The target is a restriction endonuclease domain-containing protein from Cyanobacteriota.

Target sequence: MQLSATEAQQIALEFLLQDWNIPDAISDWFVVISSRLMGQYWYIVEIGIAGLPDRWYIQVYDTGECDPNYTFVSPIKSTEIDTDLGEFPAIIAEVLSSERNSR

Starting minibinder: SEEVERLRRSLAERRRNLAYVQQKMAEAGGDSAPIPADDNGEELEFDQYWVGNMEKSIRQAEEELAEAEAEEAAQ

Predicted structure:
């Protein structure tokens, strides 16, 4: 049994929002960029924040389970001042600062 | 038990996914490999950071399975 791409995208988005306890009011800032069917069995779902180059890559298994250890990628280094985040909601800025520093 | 069987399936899937990634990296020369692109996604690479995260997930599933098997044996 295989999930649809749409199902995998919804599962991954929900997982990320729950993982960071994102309030519903700002959940629309998170955008699914793509989903890729891997090895005929599972998806990698790419999620980002509108206007920023940061990306989350979440594996969604064919059972609907998400891998708890997603991959976060950003061209922006943690040693830079996060001045690009000043126009974003505080929670978004905190999430990205944390992810950029945890690498 | 149902929990043991769930964990065995999850672990098997995590191992299969890592093997896929490692095979793609080996085909590309060992350090990284492109993630297959679709129409909308950025070109990306599997690399040691990806592998590390996948390996961590396998270790977590192994620990959980060992605990579940011990609980089943104690029943």
């Amino acid at each position: 049994m295989q999930l649809s791409a749409t199902e995998a995208q919804q599962i991954a988005l929900e997982f990320l929002l729950q993982d960071w306890n994102i309030p519903d009011a700002i959940s629309d800032w998170f955008v699914v960029i793509s989903s890729r069917l891997m090895g005929q069995y599972w998806y990698i779902v790419e999620i980002g924040i509108a206007g920023l180059p940061d990306r989350w890559y979440i594996q969604v298994y064919d059972t609907g389970e998400c891998d708890p250890n997603y991959t976060f990628v950003s061209p922006i280094k943690s040693t830079e001042i996060d001045t690009d985040l000043g126009e974003f909601p505080a929670i978004i800025a905190e999430v990205l600062s944390s992810e950029r520093n945890s690498r | 038990s149902e929990e043991v069987e769930r964990l065995r399936r999850s672990l098997a899937e995590r191992r299969r996914n890592l093997a896929y990634v490692q095979q793609k990296m080996a085909e590309a020369g060992g350090d990284s490999a492109p993630i297959p692109a679709d129409d909308n996604g950025e070109e990306l690479e599997f690399d040691q950071y990806w592998v590390g995260n996948m390996e961590k997930s396998i270790r977590q599933a192994e620990e959980e399975l060992a605990e579940a098997e011990a609980e089943e044996a104690a029943q």

The structures here are computed, so every effect on binding is a prediction rather than a measurement.

The first design carries S10K and R16V, both in binder helix 1, and is predicted to bind worse than the starting design, which remains the running best. S10 hydrogen-bonds to target E65, whereas lysine only grazes it despite the complementary charge. V16 gives up the arginine's faint contact with target Y41. Either loss could contribute.

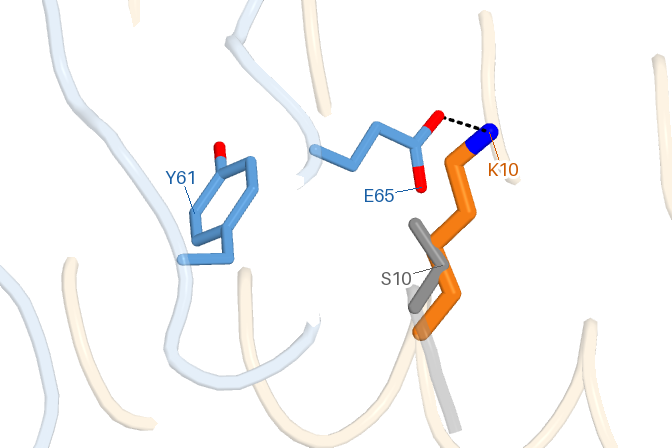
S10K near target Y61 and E65, with the old side chain gray, the new one orange and target residues blue. The close-ups each come from a single predicted structure, whose polar contacts are dashed; only those that persist from model to model count as bonds in the text.

With S10V and Q60V, predicted affinity is compromised. Valine has no polar side-chain group, so the hydrogen bonds from S10 to target E65 and from Q60, in helix 2, to target N69 both go. Binder R6 picks up a salt bridge to E65, but R14 loses its own, and K56 and S57 let go of N69.

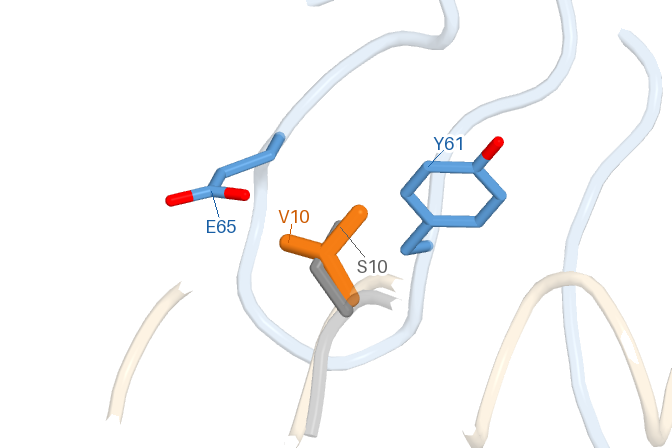
S10V near target Y61 and E65.

Set against the running best, the E13L and P36S design is a roughly equivalent binder in the prediction, and is not kept. In helix 1, leucine still rests on target Y61, adds T63 and removes a like charge beside D62, but forfeits the hydrogen bond to D62's backbone. In strand 1, S36 loses the proline's backbone hydrogen bond to target R36 and its packing on M38. Gains and losses may cancel.

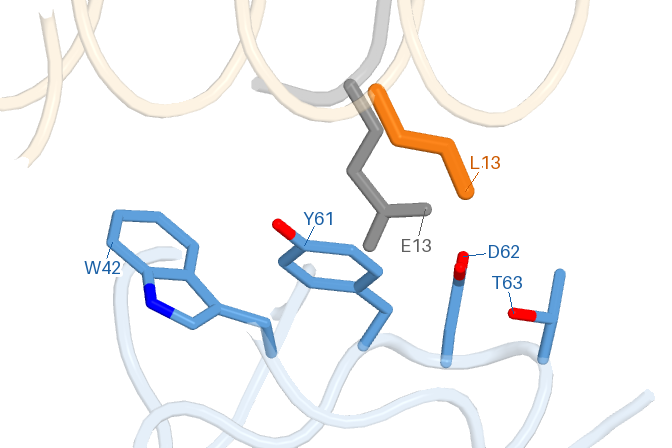
E13L with target W42, Y61, D62 and T63.

With D38E and D39N in the loop between the binder's strands, the running best is predicted to be far outperformed, and both substitutions carry forward. The aspartates hardly engaged the target. Now E38 makes a backbone-to-backbone hydrogen bond with target L37 and packs against L37 and G39, while N39 hydrogen-bonds to the backbone of target S35 and L37. An amide can donate to backbone carbonyls as a carboxylate cannot, which plausibly helps seat the loop, although neither substitution is tested alone.

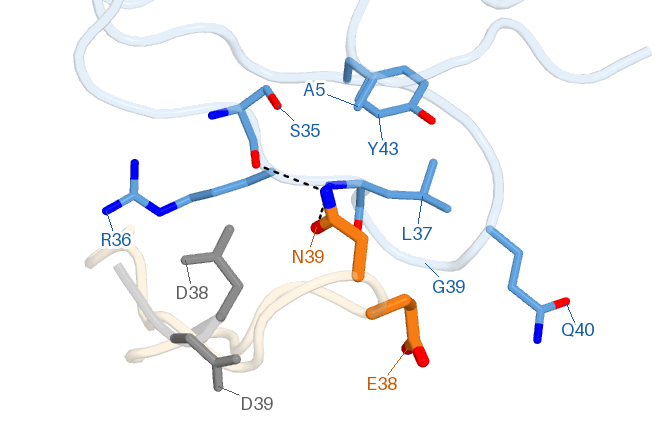
D38E and D39N along target S35, R36, L37 and G39, with the old binder laid onto the new pose.

According to the prediction, the E13D and Q60V design binds far worse than the new running best. The shorter D13 still sits near the negative charge of target D62, and V60 again cannot hydrogen-bond to target N69. As in the earlier design with Q60V, R14 loses its salt bridge to target E65, so the disturbance seems to spread along the interface.

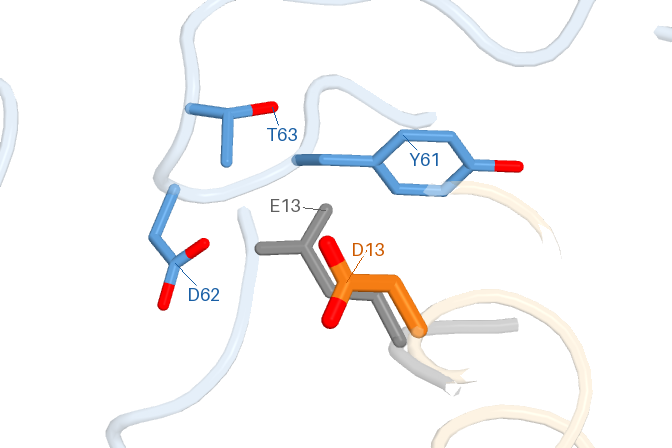
E13D with target Y61, D62 and T63.

For N40S and E43W, computed affinity falls sharply. In the loop, the shorter serine drops N40's hydrogen bond to the backbone of target S35. In strand 2, E43 only brushed target R36, and tryptophan finds no lasting contact for its bulk. Binder Y49 also loses its hydrogen bond to the backbone of target F72.

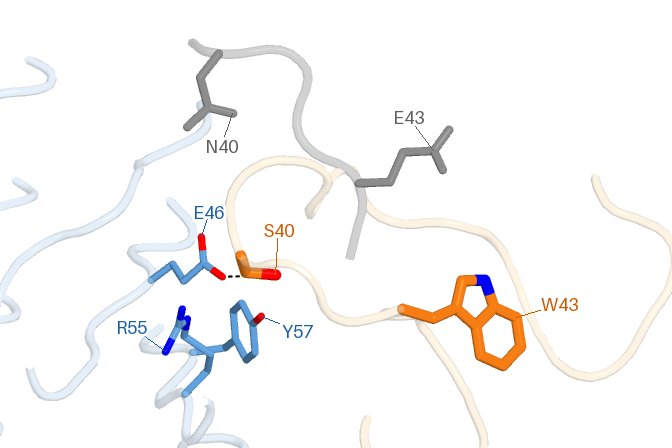
E43W and N40S with target E46, R55 and Y57, the old binder laid onto the new pose.

The Y49E and W50K design, altered in helix 2, is modelled as a stronger binder and becomes the running best. E49 keeps the packing on target T71 but not the hydrogen bond to F72. K50 lies against target Y57 and T71, giving up the tryptophan's contacts with I44 and Q59. These losses hardly explain a gain, but elsewhere binder E13 now hydrogen-bonds to the backbone of target D62, and binder E42 to target S34. Slimmer side chains may let the whole binder settle better.

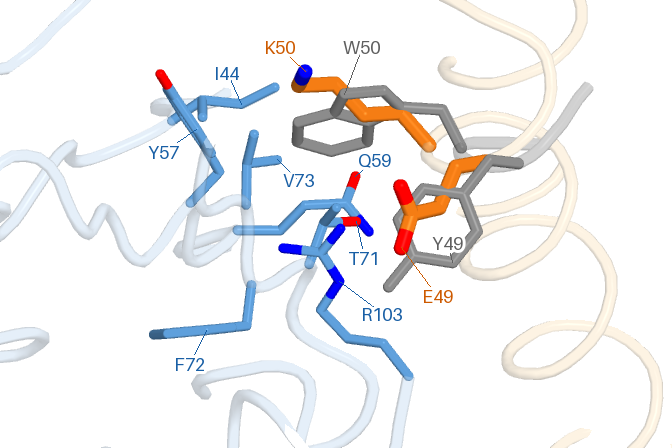
W50K and Y49E with target I44, Y57, Q59, T71, F72 and V73.

If R14F and K56A go in, the running best is expected to remain the better binder by far. The variant has no reliable docked position, so we can only reason from what is removed. R14 both packs against target Y61 and pairs with E65, and phenylalanine cannot supply the charge. Alanine is probably too short to replace K56 against target N69.

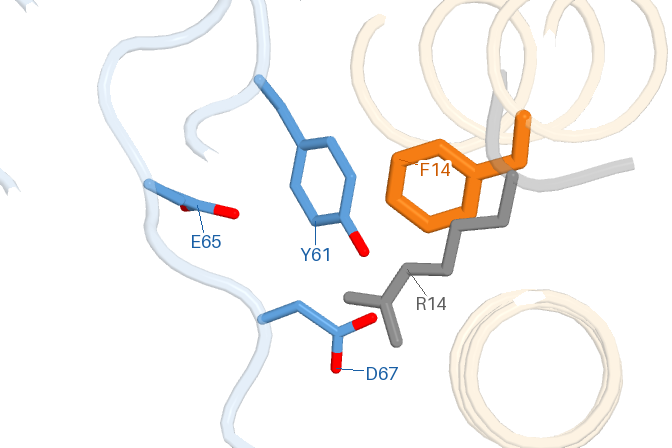
R14F near target Y61, E65 and D67.

The prediction has the N17A and E42F design binding far worse than the running best. In helix 1, A17 keeps the contact with target W42 and adds Y61. The clearer loss is in strand 2, where E42 hydrogen-bonded to target S34 and formed a salt bridge with R36, while phenylalanine holds on to nothing. Binder E38 also loses its backbone bond to target L37.

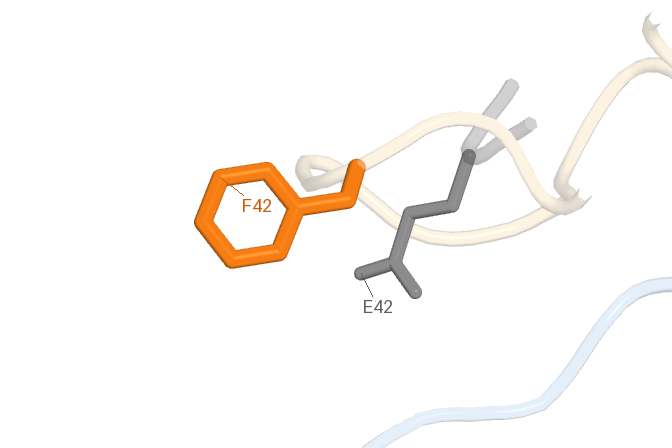
E42F, with the old binder laid onto the new pose and no target residue close enough to draw.

Predicted affinity for S10N and L44A is severely compromised, and the model cannot place the binder with confidence. By now S10 only skims target E65, whereas L44, in strand 2, packs against target R36, I44 and Y57. Trimming it to alanine would leave a gap there, which seems the likelier cause.

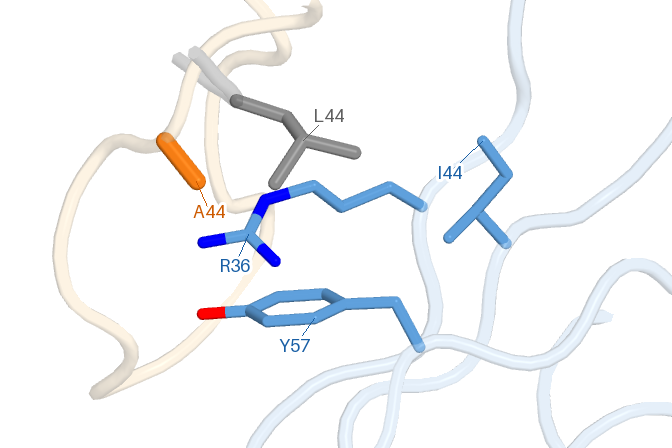
L44A with target R36, I44 and Y57, the variant laid onto the earlier design's pose.

Against the running best, the E42P and E49K design is a much weaker binder in the model. K49 keeps target T71 and restores a hydrogen bond to the F72 backbone. P42 makes a backbone hydrogen bond to target R36 but has no carboxylate for the salt bridge or for S34, and binder E38 again loses its bond to target L37. Both replacements of E42 thus coincide with a loosened loop, suggesting that the glutamate helps hold it.

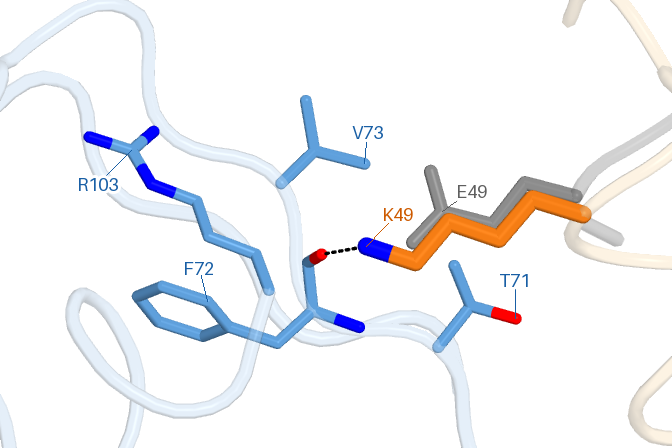
E49K with target T71, F72, V73 and R103.

With N17R and N39F, the running best is predicted to stay far ahead, and no dependable pose emerges. Phenylalanine cannot reproduce N39's side-chain hydrogen bonding along target S35 and L37, and arginine may be too long for N17's place against target W42.

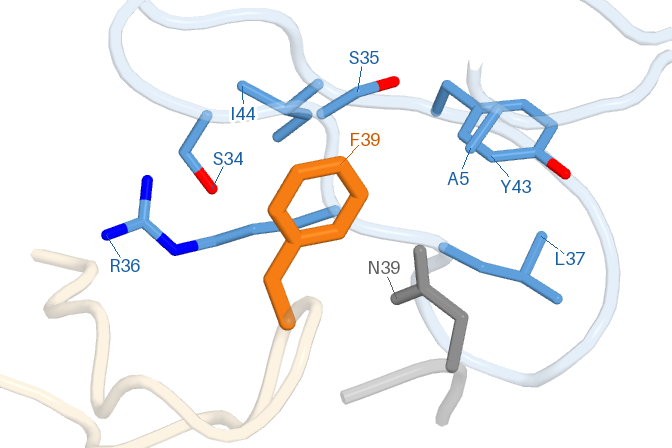
N39F with target S35, R36 and L37, the variant laid onto the earlier design's pose.

According to the prediction, the N40Q and L44M design binds far worse than the running best, and its placement is uncertain. N40 now only lightly touches target S34 and S35, though it may shape the loop. Methionine is hydrophobic, but may fit against target I44 and Y57 less well than branched leucine.

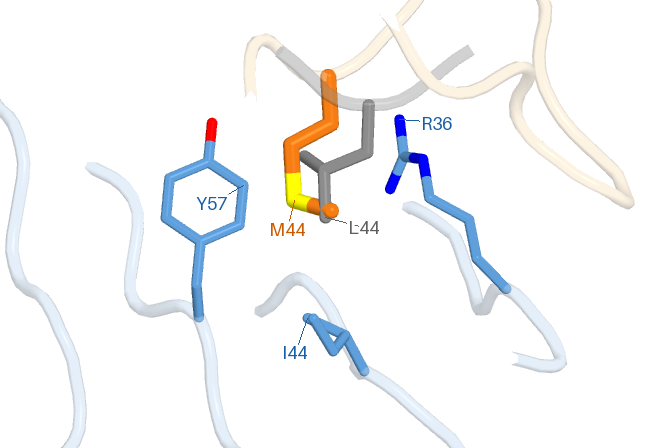
L44M with target R36, I44 and Y57.

For R14H and N39E, modelled affinity drops steeply. H14 packs against and hydrogen-bonds to target Y61 but lacks the salt bridge to E65. E39 leaves the backbone of target S35 and L37 for a hydrogen bond to Q9, and binder E38 loses its bond to L37 too. This fits the idea that position 39 needs a small hydrogen-bond donor.

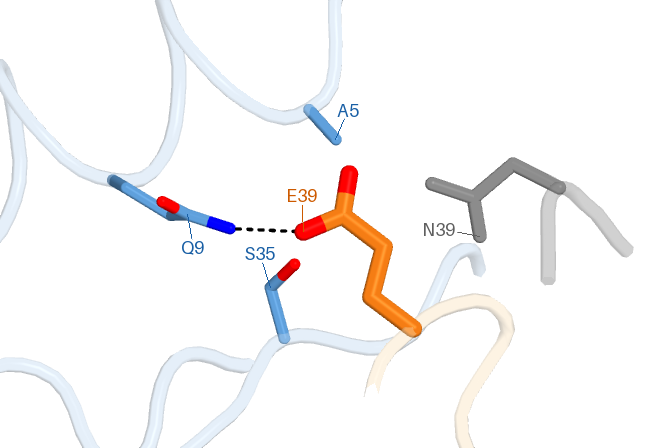
N39E with target A5, Q9 and S35, the old binder laid onto the new pose.

The N17M and E49L design is computed to be a much weaker binder than the running best, without a trustworthy pose. N17 lies against target W42 and E49 against target T71. Hydrophobic replacements could in principle do the same, so these contacts do not explain the result.

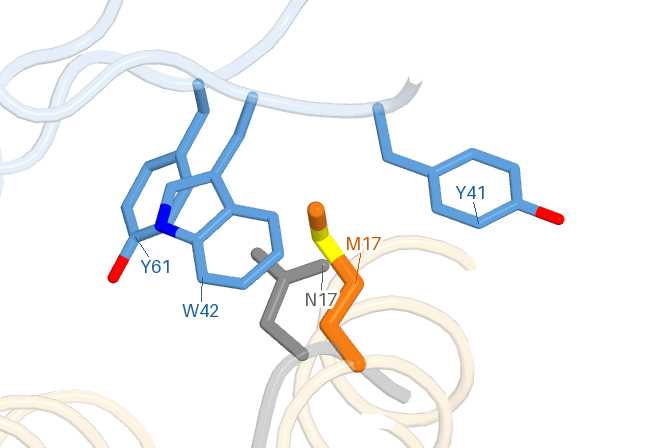
N17M with target Y41, W42 and Y61, the variant laid onto the earlier design's pose.

If R14E and I35L are made, the running best is again expected to bind far better, with the variant's docking unresolved. Glutamate would face target E65 with a like charge in place of a salt bridge. In strand 1, leucine changes the shape that I35 presents to target M38, a subtler change that cannot be judged separately.

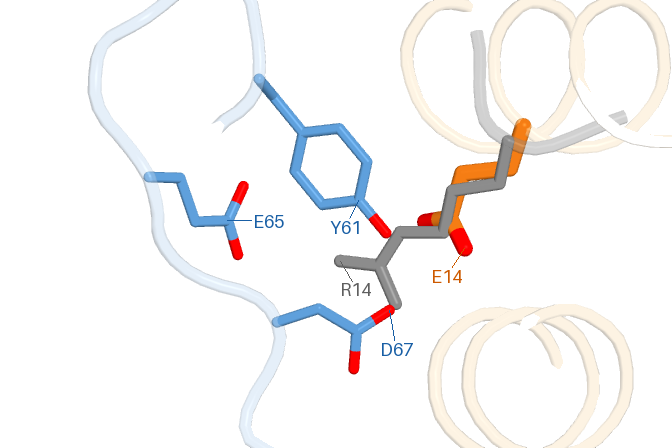
R14E near target Y61, E65 and D67, the variant laid onto the earlier design's pose.

The prediction puts the R16I and K50L design far below the running best, again with no convincing pose. R16 packs against target Y41 and K50 against target Y57 and T71. Both long, charged side chains become shorter, branched hydrophobes, and lost reach or charge may be responsible.

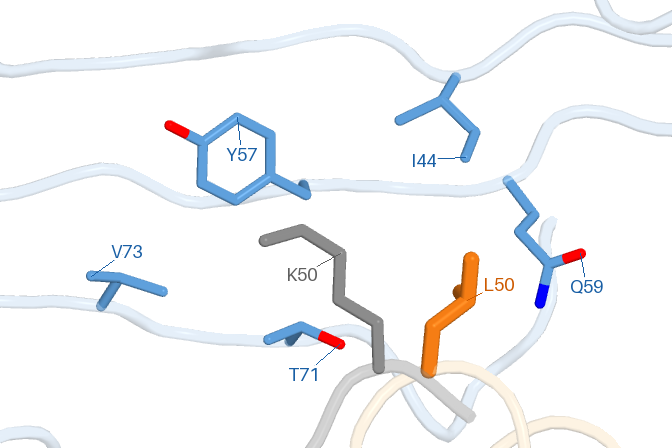
K50L with target I44, Y57, Q59, T71 and V73.

The best design overall carries D38E, D39N, Y49E and W50K. It is predicted to bind far better than the start, through a confidently modelled interface.

Final sequence: SEEVERLRRSLAERRRNLAYVQQKMAEAGGDSAPIPAENNGEELEFDQEKVGNMEKSIRQAEEELAEAEAEEAAQ

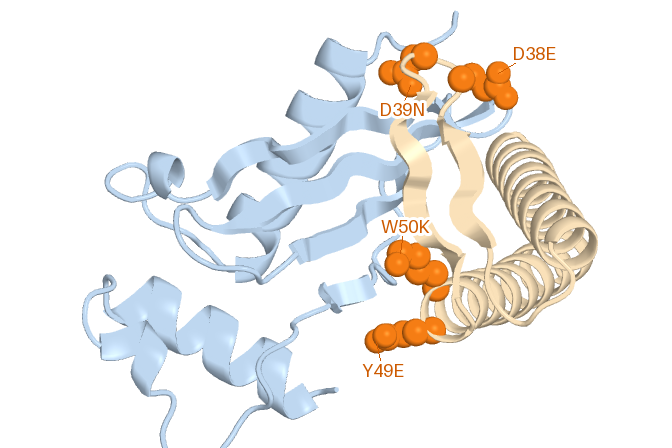
The final complex, with the target pale blue, the binder pale orange and the side chains that differ from the start as orange spheres.

The predictions favor a binder that lays a loop along target S35 to L37, with E38 pairing backbone to backbone and N39 donating a hydrogen bond, while binder E42 engages target S34 and R36. Beside this, binder I35, L44 and F46 cover the hydrophobic surface of target M38, I44 and Y57, with leucine preferred at 44. Helix 1 does best with arginine at 14 for target Y61 and E65, and keeps N17 and Y20 against target W42. In helix 2, the E49 and K50 pair is favored over the original aromatics near target T71, with polar N53, S57 and Q60 bonding to target T71, D67 and N69.

The predictions argue against removing the charge at binder 14 or 42, putting an acid or an aromatic at 39, and trading hydrogen-bonding residues for hydrophobic ones. Since the substitutions all come in pairs, each single-position preference remains an inference.